A binding site spread across several helices poses a mixed chemical problem: a binder has to cover exposed aromatic and aliphatic side chains while accommodating the charged groups between them, which are costly to strip of water. The HEAT repeat domain-containing protein from Hoyosella rhizosphaerae presented such a surface, and the binder was a nanobody. All structures and binding outcomes described here were computed, not measured, and may be mistaken.

Target sequence: MSDSERQAQFEAVEAKRQEMVRKLREAQQPILADLRAVGFDVDSLWSLGSRPKSYTAALPVLLKHLERGGYPDRIMGALAFRLGVKEMRPYWDTLRDMYVRATGGDERQGFAAALAEIVTREREEDLISLILDDNLDDSRILLLRGLTRLRSDRSRAVMESLVDHPVLGKAATGVVHQRELRQARKNRKSAAR

Starting nanobody: QVQLQESGGGLVQAGGSLRLSCAASGSILEIYAMGWYRQAPGKEREFVAGINPYGFTVYADSVKGRFTISRDNAKNTVYLQMNSLKPEDTAVYYCAVLDRAPANVRSWRAAGADYWGQGTQVTVSS

Co-folded model of the target and the binder:
Amino acid sequence: MSDSERQAQFEAVEAKRQEMVRKLREAQQPILADLRAVGFDVDSLWSLGSRPKSYTAALPVLLKHLERGGYPDRIMGALAFRLGVKEMRPYWDTLRDMYVRATGGDERQGFAAALAEIVTREREEDLISLILDDNLDDSRILLLRGLTRLRSDRSRAVMESLVDHPVLGKAATGVVHQRELRQARKNRKSAAR
Amino acid sequence: QVQLQESGGGLVQAGGSLRLSCAASGSILEIYAMGWYRQAPGKEREFVAGINPYGFTVYADSVKGRFTISRDNAKNTVYLQMNSLKPEDTAVYYCAVLDRAPANVRSWRAAGADYWGQGTQVTVSS
């Protein structure tokens, strides 16, 4: 590839990136306007999660736009991901149903991350059923964090059973291995006392 | 403009641990996939571990179970916890940023990064 061809390829990649950024900035404007109306003056959806203070008052705005839909996949994913806070625990069924229906890759990952963050012991079996649903894609890997957070005997047993799973096995193996390392450290500290 | 600063490399005995950090600067970093690659002397750069904006992680088979990638969006930082280090892990480790979400694990391994750090040396002595 000549230097001239290499430069043209670089410029095409950069132009594609700038077009994506422009489209995302334009598409999110109605959401940003609503966020401003409830006290959140941010330049982008992605800035909301980087702020030092809680965005609990913004959650109804995020959910409203997510339910309305019609945004690019990356915006749908960002909206879903921001709902991964404890205040959204009462909305488990709503978020679970949206996850199952979602068609975009970022959208599905955003919902899976949110569900993993909000799951409670009462929802443990529903989480497990989503993890084991072979009709869902590899976004289910994000749900595994929910099992880790629950810290029940049931969640540990399920994680161990997944180490040979064709989609989930690599992630489950990593979690099981880290648990074994932490237990070995605890055993050494107890013995040294 | 995305800029990457790696740290945490060094010399360690076989069986030891190191934690690499990559601090990133720039806007809209939460939408980027981030990863670690390494290059040993005389070898091609190879993929080590990657993490997408939503926490989905991928590992090369050679490091699975020993290395853990994570990210802290509040600090714009990605980490690589490296345990049970072996002499064959000796390499310069590079932080990388991709501006698209990979569709699957193979896309991580095949993708060229859009931005690279300067690298940090990891040396594992026997």

Residues are numbered sequentially along each chain, without an antibody numbering scheme. Each trial mutated the current lead, meaning the best nanobody so far, initially the starting sequence.

## Trial 1: I31V

I31V, in CDR1, left the nanobody far less likely to bind, by the model, and was dropped. Ile31 had rested against the target's Trp46, whereas the valine variant could not be placed reliably. Valine is just one carbon smaller, which suggested that reach mattered here.

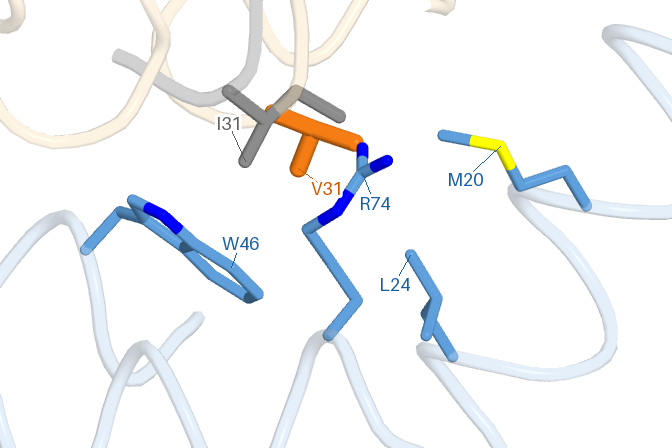
I31V beside target Met20, Leu24, Trp46 and Arg74, with the old side chain in gray, the new one in orange and target residues in blue. These views use one predicted model apiece and draw its polar contacts as dashes; the text goes by what most predictions agree on, which may be fewer bonds.

## Trial 2: I28L

With I28L, also in CDR1, the model rated binding more likely, and the variant became the current lead. Ile28 had made no consistent contact, but leucine packed against target Val21 and Trp46. Branching farther from the backbone probably let it reach this nonpolar patch. Elsewhere, the binder's Ser27 backbone gained a hydrogen bond to target Arg17, its Asp99 a salt bridge to Lys16, and its Asp114 a contact with Val13.

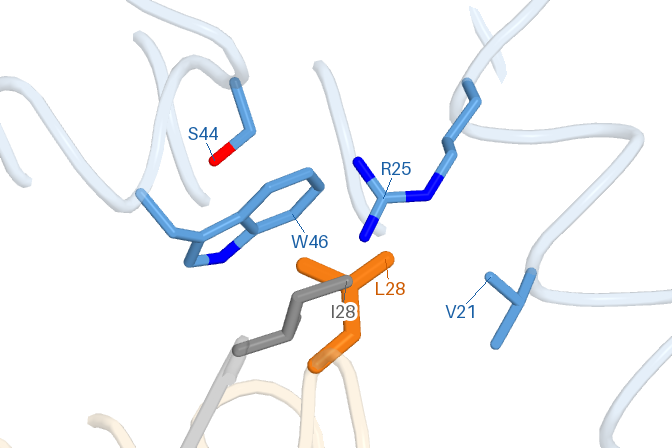
I28L with target Val21, Arg25, Ser44 and Trp46.

## Trial 3: I31Y

I31Y made predicted binding less likely, so isoleucine stayed. Tyrosine kept the contact with target Trp46 and the backbone hydrogen bond to Arg74, but traded packing against Arg74 for Val21, Leu24 and a hydrogen bond to Gln28. Meanwhile, binder Ser27 lost its hydrogen bond, and binder Tyr54 exchanged target Gln109 and Gly110 for Arg74 and Ala78. The larger ring seemingly won its contacts by disturbing others.

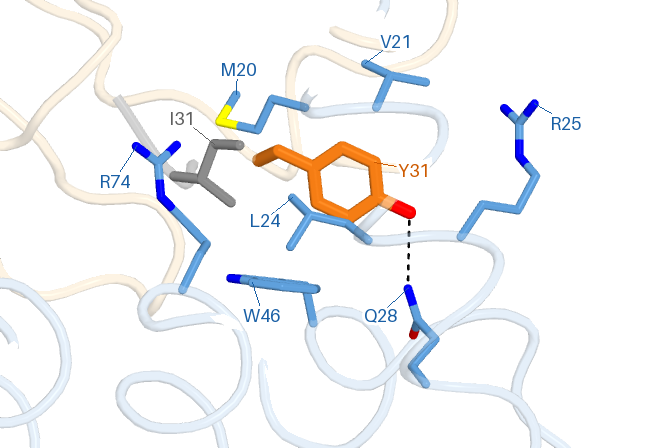
I31Y among target Val21, Leu24, Gln28, Trp46 and Arg74.

## Trial 4: A103Y

The CDR3 mutation A103Y gave a design more likely to bind, by the model, and it was carried forward. Alanine had only grazed target Asp138, while tyrosine lay against both Asp138 and Ile141. It plausibly covered surface that a methyl group could not reach.

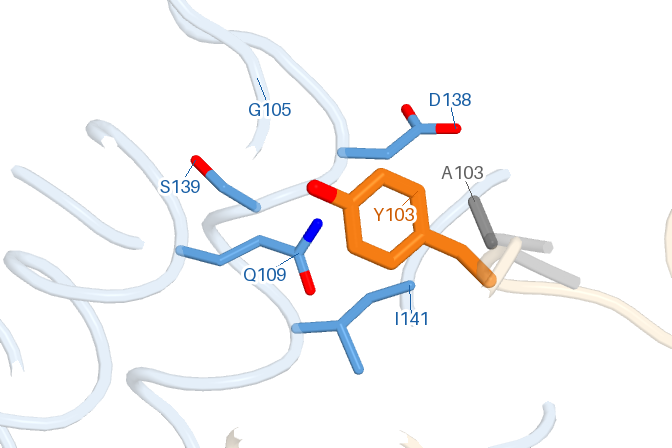
A103Y near target Gln109, Asp138 and Ile141, with the old binder laid onto the new pose.

## Trial 5: Y103N

After Y103N, the modelled likelihood of binding was about the same, and the current lead kept tyrosine. In place of the ring's packing, asparagine hydrogen-bonded to the backbone of target Asp138 and touched Ile141 and Leu142. Contacts elsewhere were both gained and lost. An aromatic ring was apparently not required here.

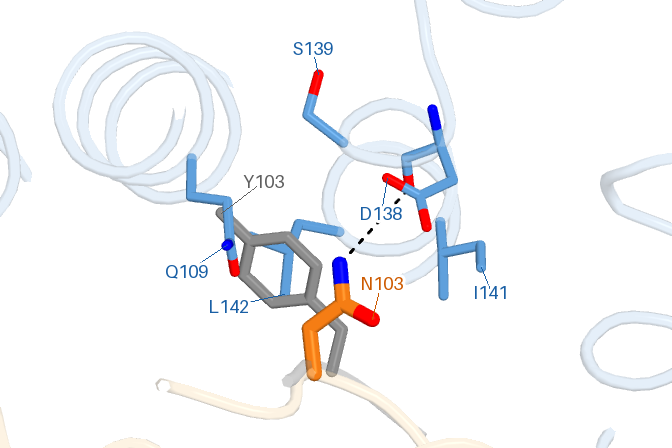
Y103N near target Asp138, Ile141 and Leu142, with the old binder overlaid on the new pose.

## Trial 6: N104Q

N104Q raised the predicted likelihood of binding and joined the current lead. The mutation lengthened a CDR3 amide side chain by one methylene. Neither residue touched the target consistently, so the contacts did not explain the gain.

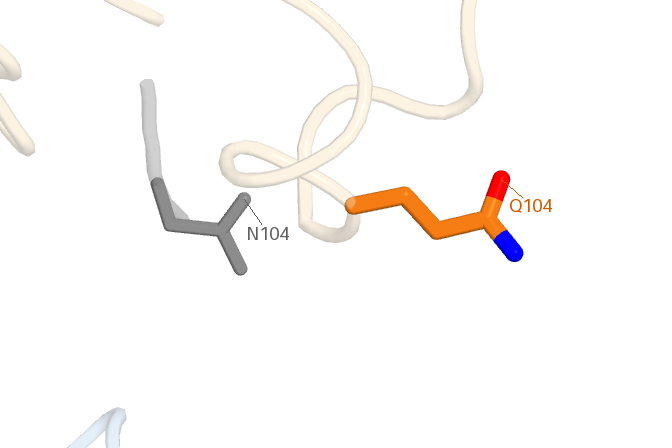
N104Q, with the old binder overlaid on the new pose and no target residue near enough to draw.

## Trial 7: I31K

The model judged I31K far less likely to bind, and it was discarded. Isoleucine had packed against target Trp46 and Arg74; with lysine, no reliable binding arrangement emerged. A positive charge may have been hard to bury beside that arginine.

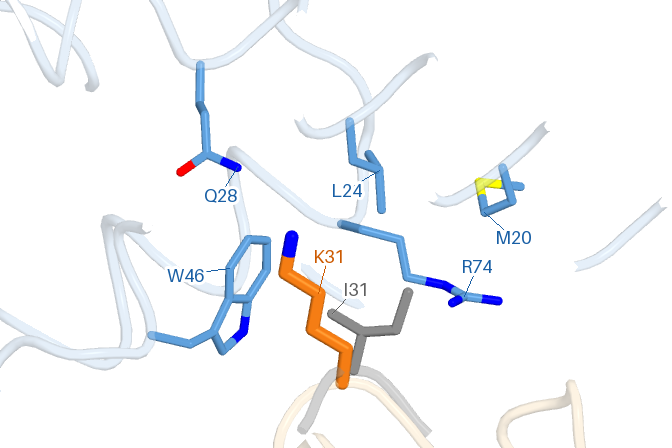
I31K laid onto the earlier design's pose, beside target Leu24, Trp46 and Arg74.

## Trial 8: L29F

Binding became less likely in the model with L29F, so leucine remained at this CDR1 position. Leu29 had brushed target Arg17, and phenylalanine found no stable partner. So small a change in contacts left the result unexplained.

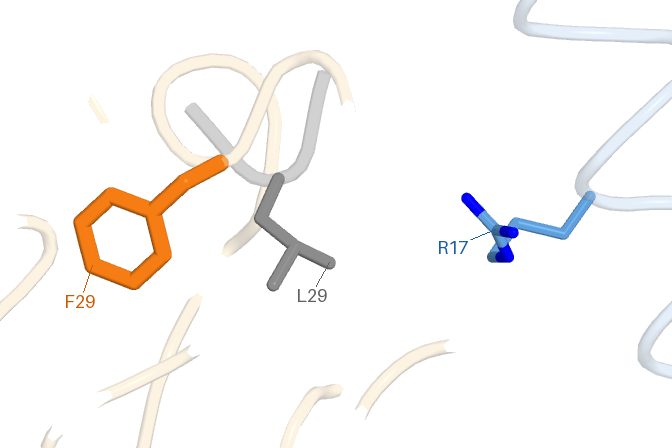
L29F with target Arg17.

## Trial 9: V105E

V105E, in CDR3, was predicted to be less likely to bind and was not kept. Valine had no regular contact, while glutamate formed a salt bridge with target Lys170. Such a pair competes with water for both charges and may have offered little net benefit.

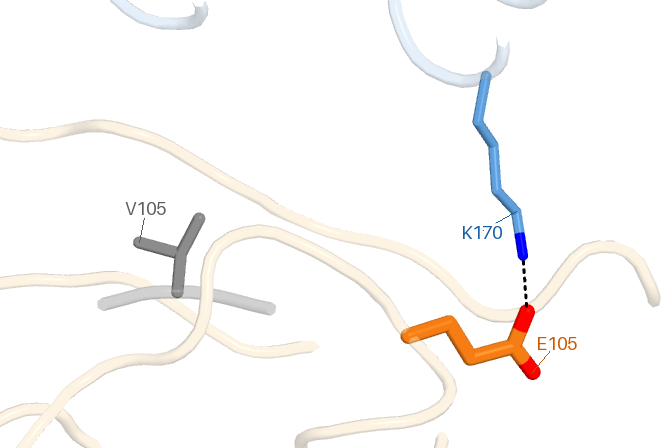
V105E and target Lys170, with the old binder laid onto the new pose.

## Trial 10: Y115S

Y115S lowered the computed likelihood of binding, and tyrosine was retained. At the end of CDR3, Tyr115 had packed against target Val13 and Arg17 and hydrogen-bonded to Glu14. Serine merely skimmed Arg17, its hydroxyl presumably too close to the backbone to substitute. Three CDR1 contacts also disappeared: binder Ser27, Leu28 and Ile31 with target Arg17, Trp46 and Arg74, respectively.

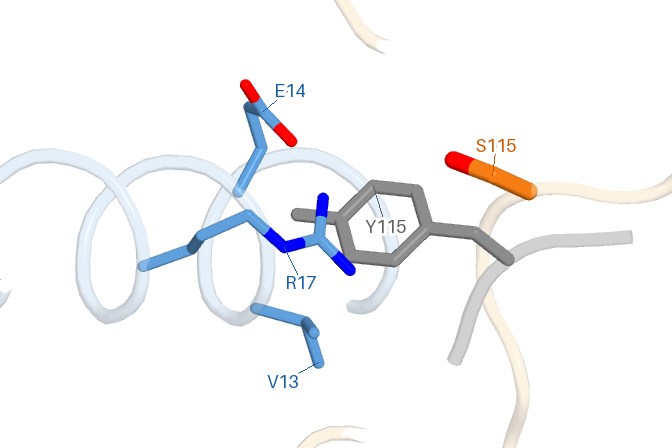
Y115S beside target Val13, Glu14 and Arg17.

## Trial 11: Y54M

In CDR2, Y54M made binding far less likely, by the model, and was set aside. Tyr54 had contacted target Gly77, Phe81, Asp106, Gln109 and Gly110, with a hydrogen bond to Asp106. Methionine held only Gly77 and Phe81, and binder Leu28 and Ile31 lost packing against target Trp46 and Arg74. Glycines leave room on a helix face, which a flat ring with a polar tip probably filled better than a flexible chain.

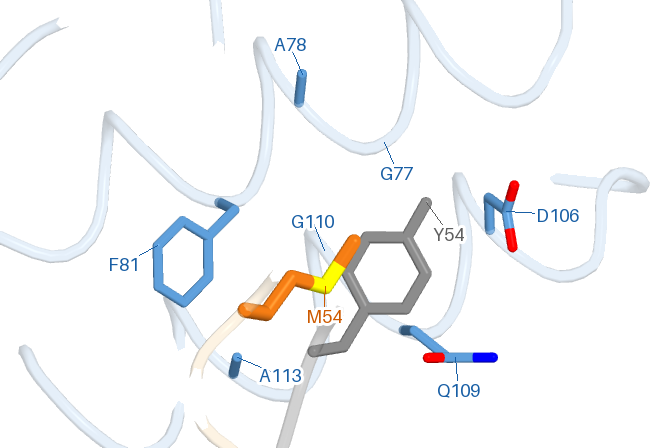
Y54M among target Gly77, Phe81, Asp106, Gln109 and Gly110.

## Trial 12: Y54I

The Y54I variant was far less likely to bind than the current lead, according to the model, so Tyr54 stayed. Isoleucine reached only target Phe81 and Gln109, giving up both glycines and the Asp106 hydrogen bond, while binder Leu28 again left target Trp46. Hydrophobicity alone appeared insufficient.

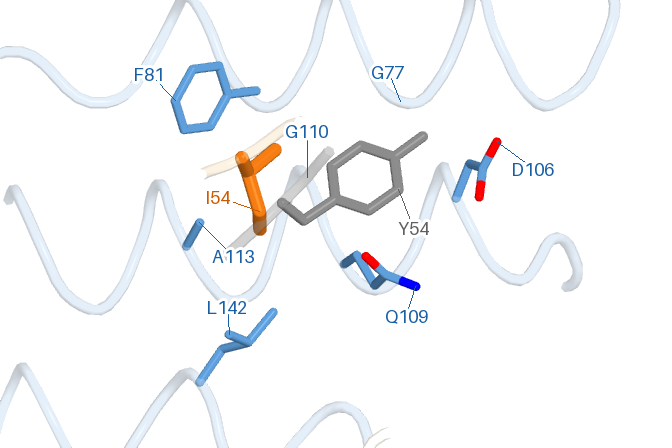
Y54I with target Gly77, Phe81, Asp106 and Gln109.

## Trial 13: L28I

L28I, a return to the starting residue, reduced the predicted likelihood of binding and was rejected. Leu28 by then contacted target Val21, Leu24, Arg25 and Trp46. Isoleucine held none of them steadily, and binder Ser27 lost its backbone hydrogen bond. Because the two residues are isomers, this pointed to shape as the deciding property.

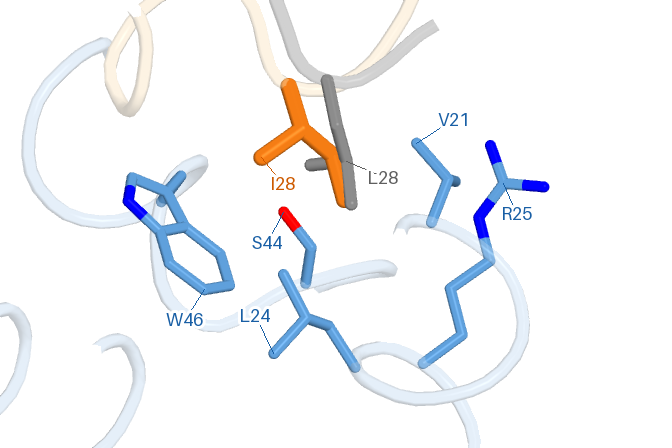
L28I near target Val21, Leu24, Arg25 and Trp46.

## Trial 14: P53T/G55N/Y115G

Together, P53T/G55N/Y115G left the design far less likely to bind in the model, and none was kept. Thr53, like proline, only brushed target Phe81, and Asn55 swapped glycine's faint contact with target Leu142 for faint ones with Phe81 and Arg145. Gly115 lost all of tyrosine's interactions. The same three CDR1 contacts vanished as with Y115S, although binder Val2 gained a backbone hydrogen bond to target Glu14. Removing the ring probably contributed, but its share could not be separated.

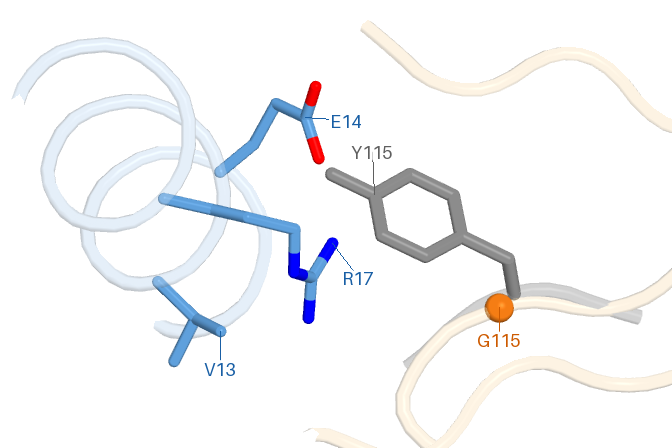
Y115G beside target Val13, Glu14 and Arg17.

## Trial 15: Y32N/Y103S/Q104G

For Y32N/Y103S/Q104G, the model found binding less likely, and the current lead stood. Asn32 replaced tyrosine's packing against target Arg17 with a hydrogen bond. Tyr103, which at this stage rested on target Gln109, gave way to a serine that scarcely reached Gln109, Asp138 and Ile141. Position 104 lacked a steady contact either way. Lost packing or a floppier CDR3 could have been responsible.

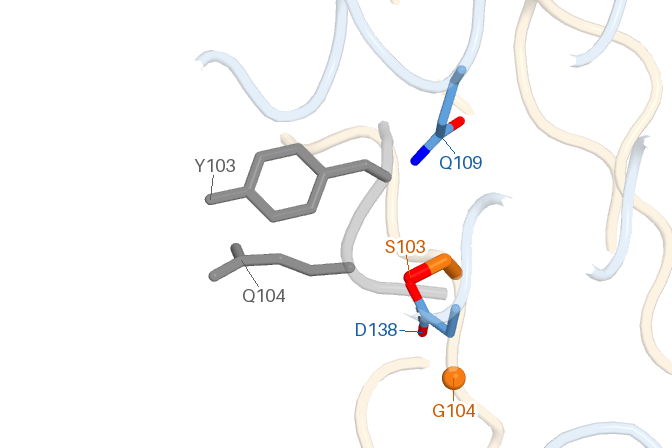
Y103S/Q104G near target Gln109 and Asp138, with the old binder overlaid on the new pose.

## Trial 16: Y54D

Y54D sharply cut the modelled likelihood of binding and was discarded. The nanobody shifted: aspartate still touched target Phe81, but left tyrosine's other partners for a hydrogen bond to Trp46 and a salt bridge with Arg82. Binder Leu28, Asn52 and Phe56 each lost a contact, and new ones did not compensate. Repulsion from target Asp106 may have compounded the loss of the ring.

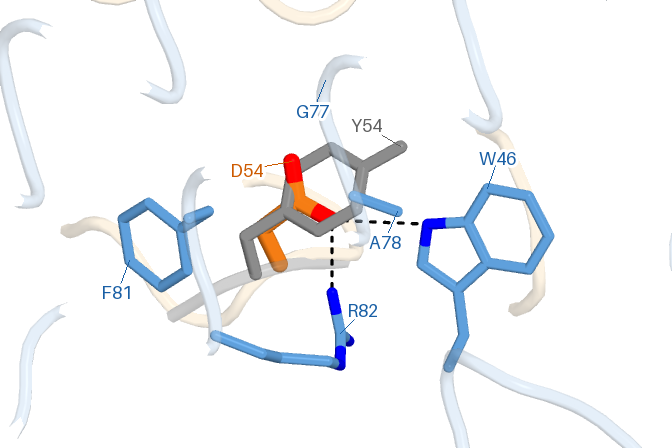
Y54D with target Trp46, Phe81 and Arg82, the old binder laid onto the new pose.

## Trial 17: G55E/A101Q/Y103V

G55E/A101Q/Y103V was more likely to bind, by the model, and became the current lead. Glu55 packed against target Phe81, whereas glycine had only grazed Leu142. Unlike the unengaged alanine, Gln101 packed against and hydrogen-bonded to target Asp106, adding a backbone hydrogen bond to Gln109. Val103 exchanged tyrosine's contact with target Gln109 for Asp138, Ile141 and Leu142, and binder Gln104 now reached Ile141 too. The amide plausibly suited the polar patch and valine the aliphatic one, but no single mutation could be credited.

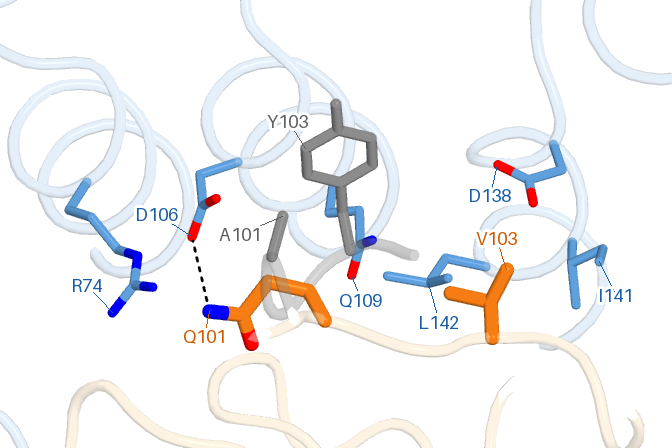
A101Q/Y103V among target Asp106, Gln109, Asp138, Ile141 and Leu142, with the old binder overlaid on the new pose.

## Trial 18: V105E

Repeated on this background, V105E left predicted binding about as likely as before, and valine stayed. Glutamate again paired with target Lys170 where valine had no steady partner, while binder Tyr115 lost contact with target Phe10. The salt bridge brought no net gain in either background.

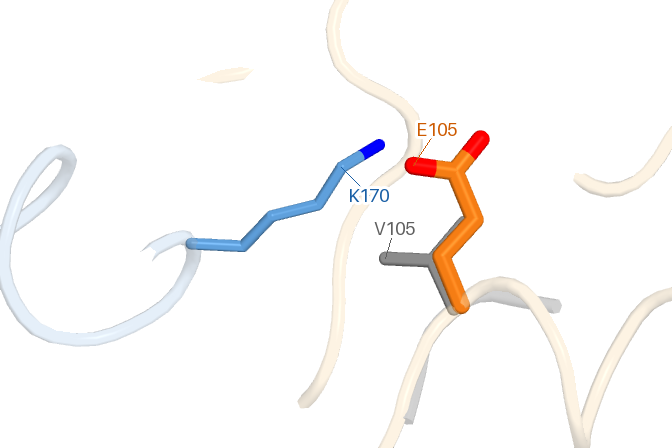
V105E with target Lys170.

## The resulting design

The best design overall carried I28L/G55E/A101Q/A103V/N104Q and was far more likely to bind than the start, by the model, with a confidently predicted interface.

Final nanobody: QVQLQESGGGLVQAGGSLRLSCAASGSLLEIYAMGWYRQAPGKEREFVAGINPYEFTVYADSVKGRFTISRDNAKNTVYLQMNSLKPEDTAVYYCAVLDRQPVQVRSWRAAGADYWGQGTQVTVSS

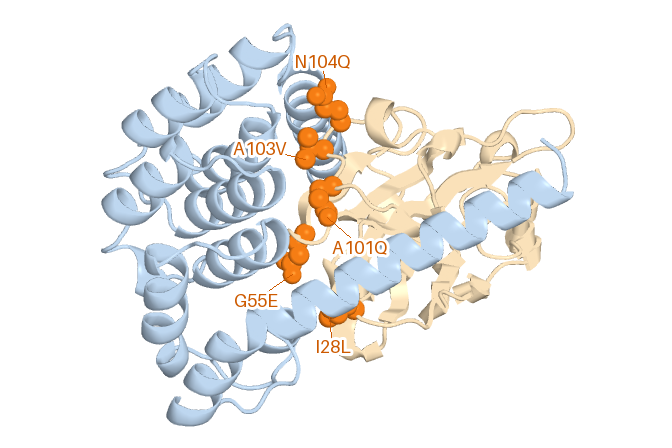
The final complex, with the target in pale blue, the binder in pale orange and side chains that differ from the start as orange spheres.

The predictions favored well-fitted side chains on all three binder loops. In CDR1, they preferred leucine at 28 against target Val21, Leu24 and Trp46, and isoleucine at 31 against Trp46 and Arg74. In CDR2 and CDR3, they preferred tyrosines that both packed and hydrogen-bonded: binder Tyr54 among target Gly77, Phe81, Asp106 and Gly110, and binder Tyr115 beside target Val13, Glu14 and Arg17.

Binder position 103 was more tolerant, accepting varied side chains near target Asp138 and Ile141. Valine there was supported only in combination with binder Glu55 and Gln101, while glutamine at 104 helped as a single mutation.

The predictions argued against shortening, enlarging or charging the binder's Ile31, removing the ring at 54 or 115, and placing phenylalanine at 29. They also gave no reward for adding a salt bridge from position 105 to target Lys170. Overall, they favored added contacts that left the existing aliphatic and aromatic anchors in place.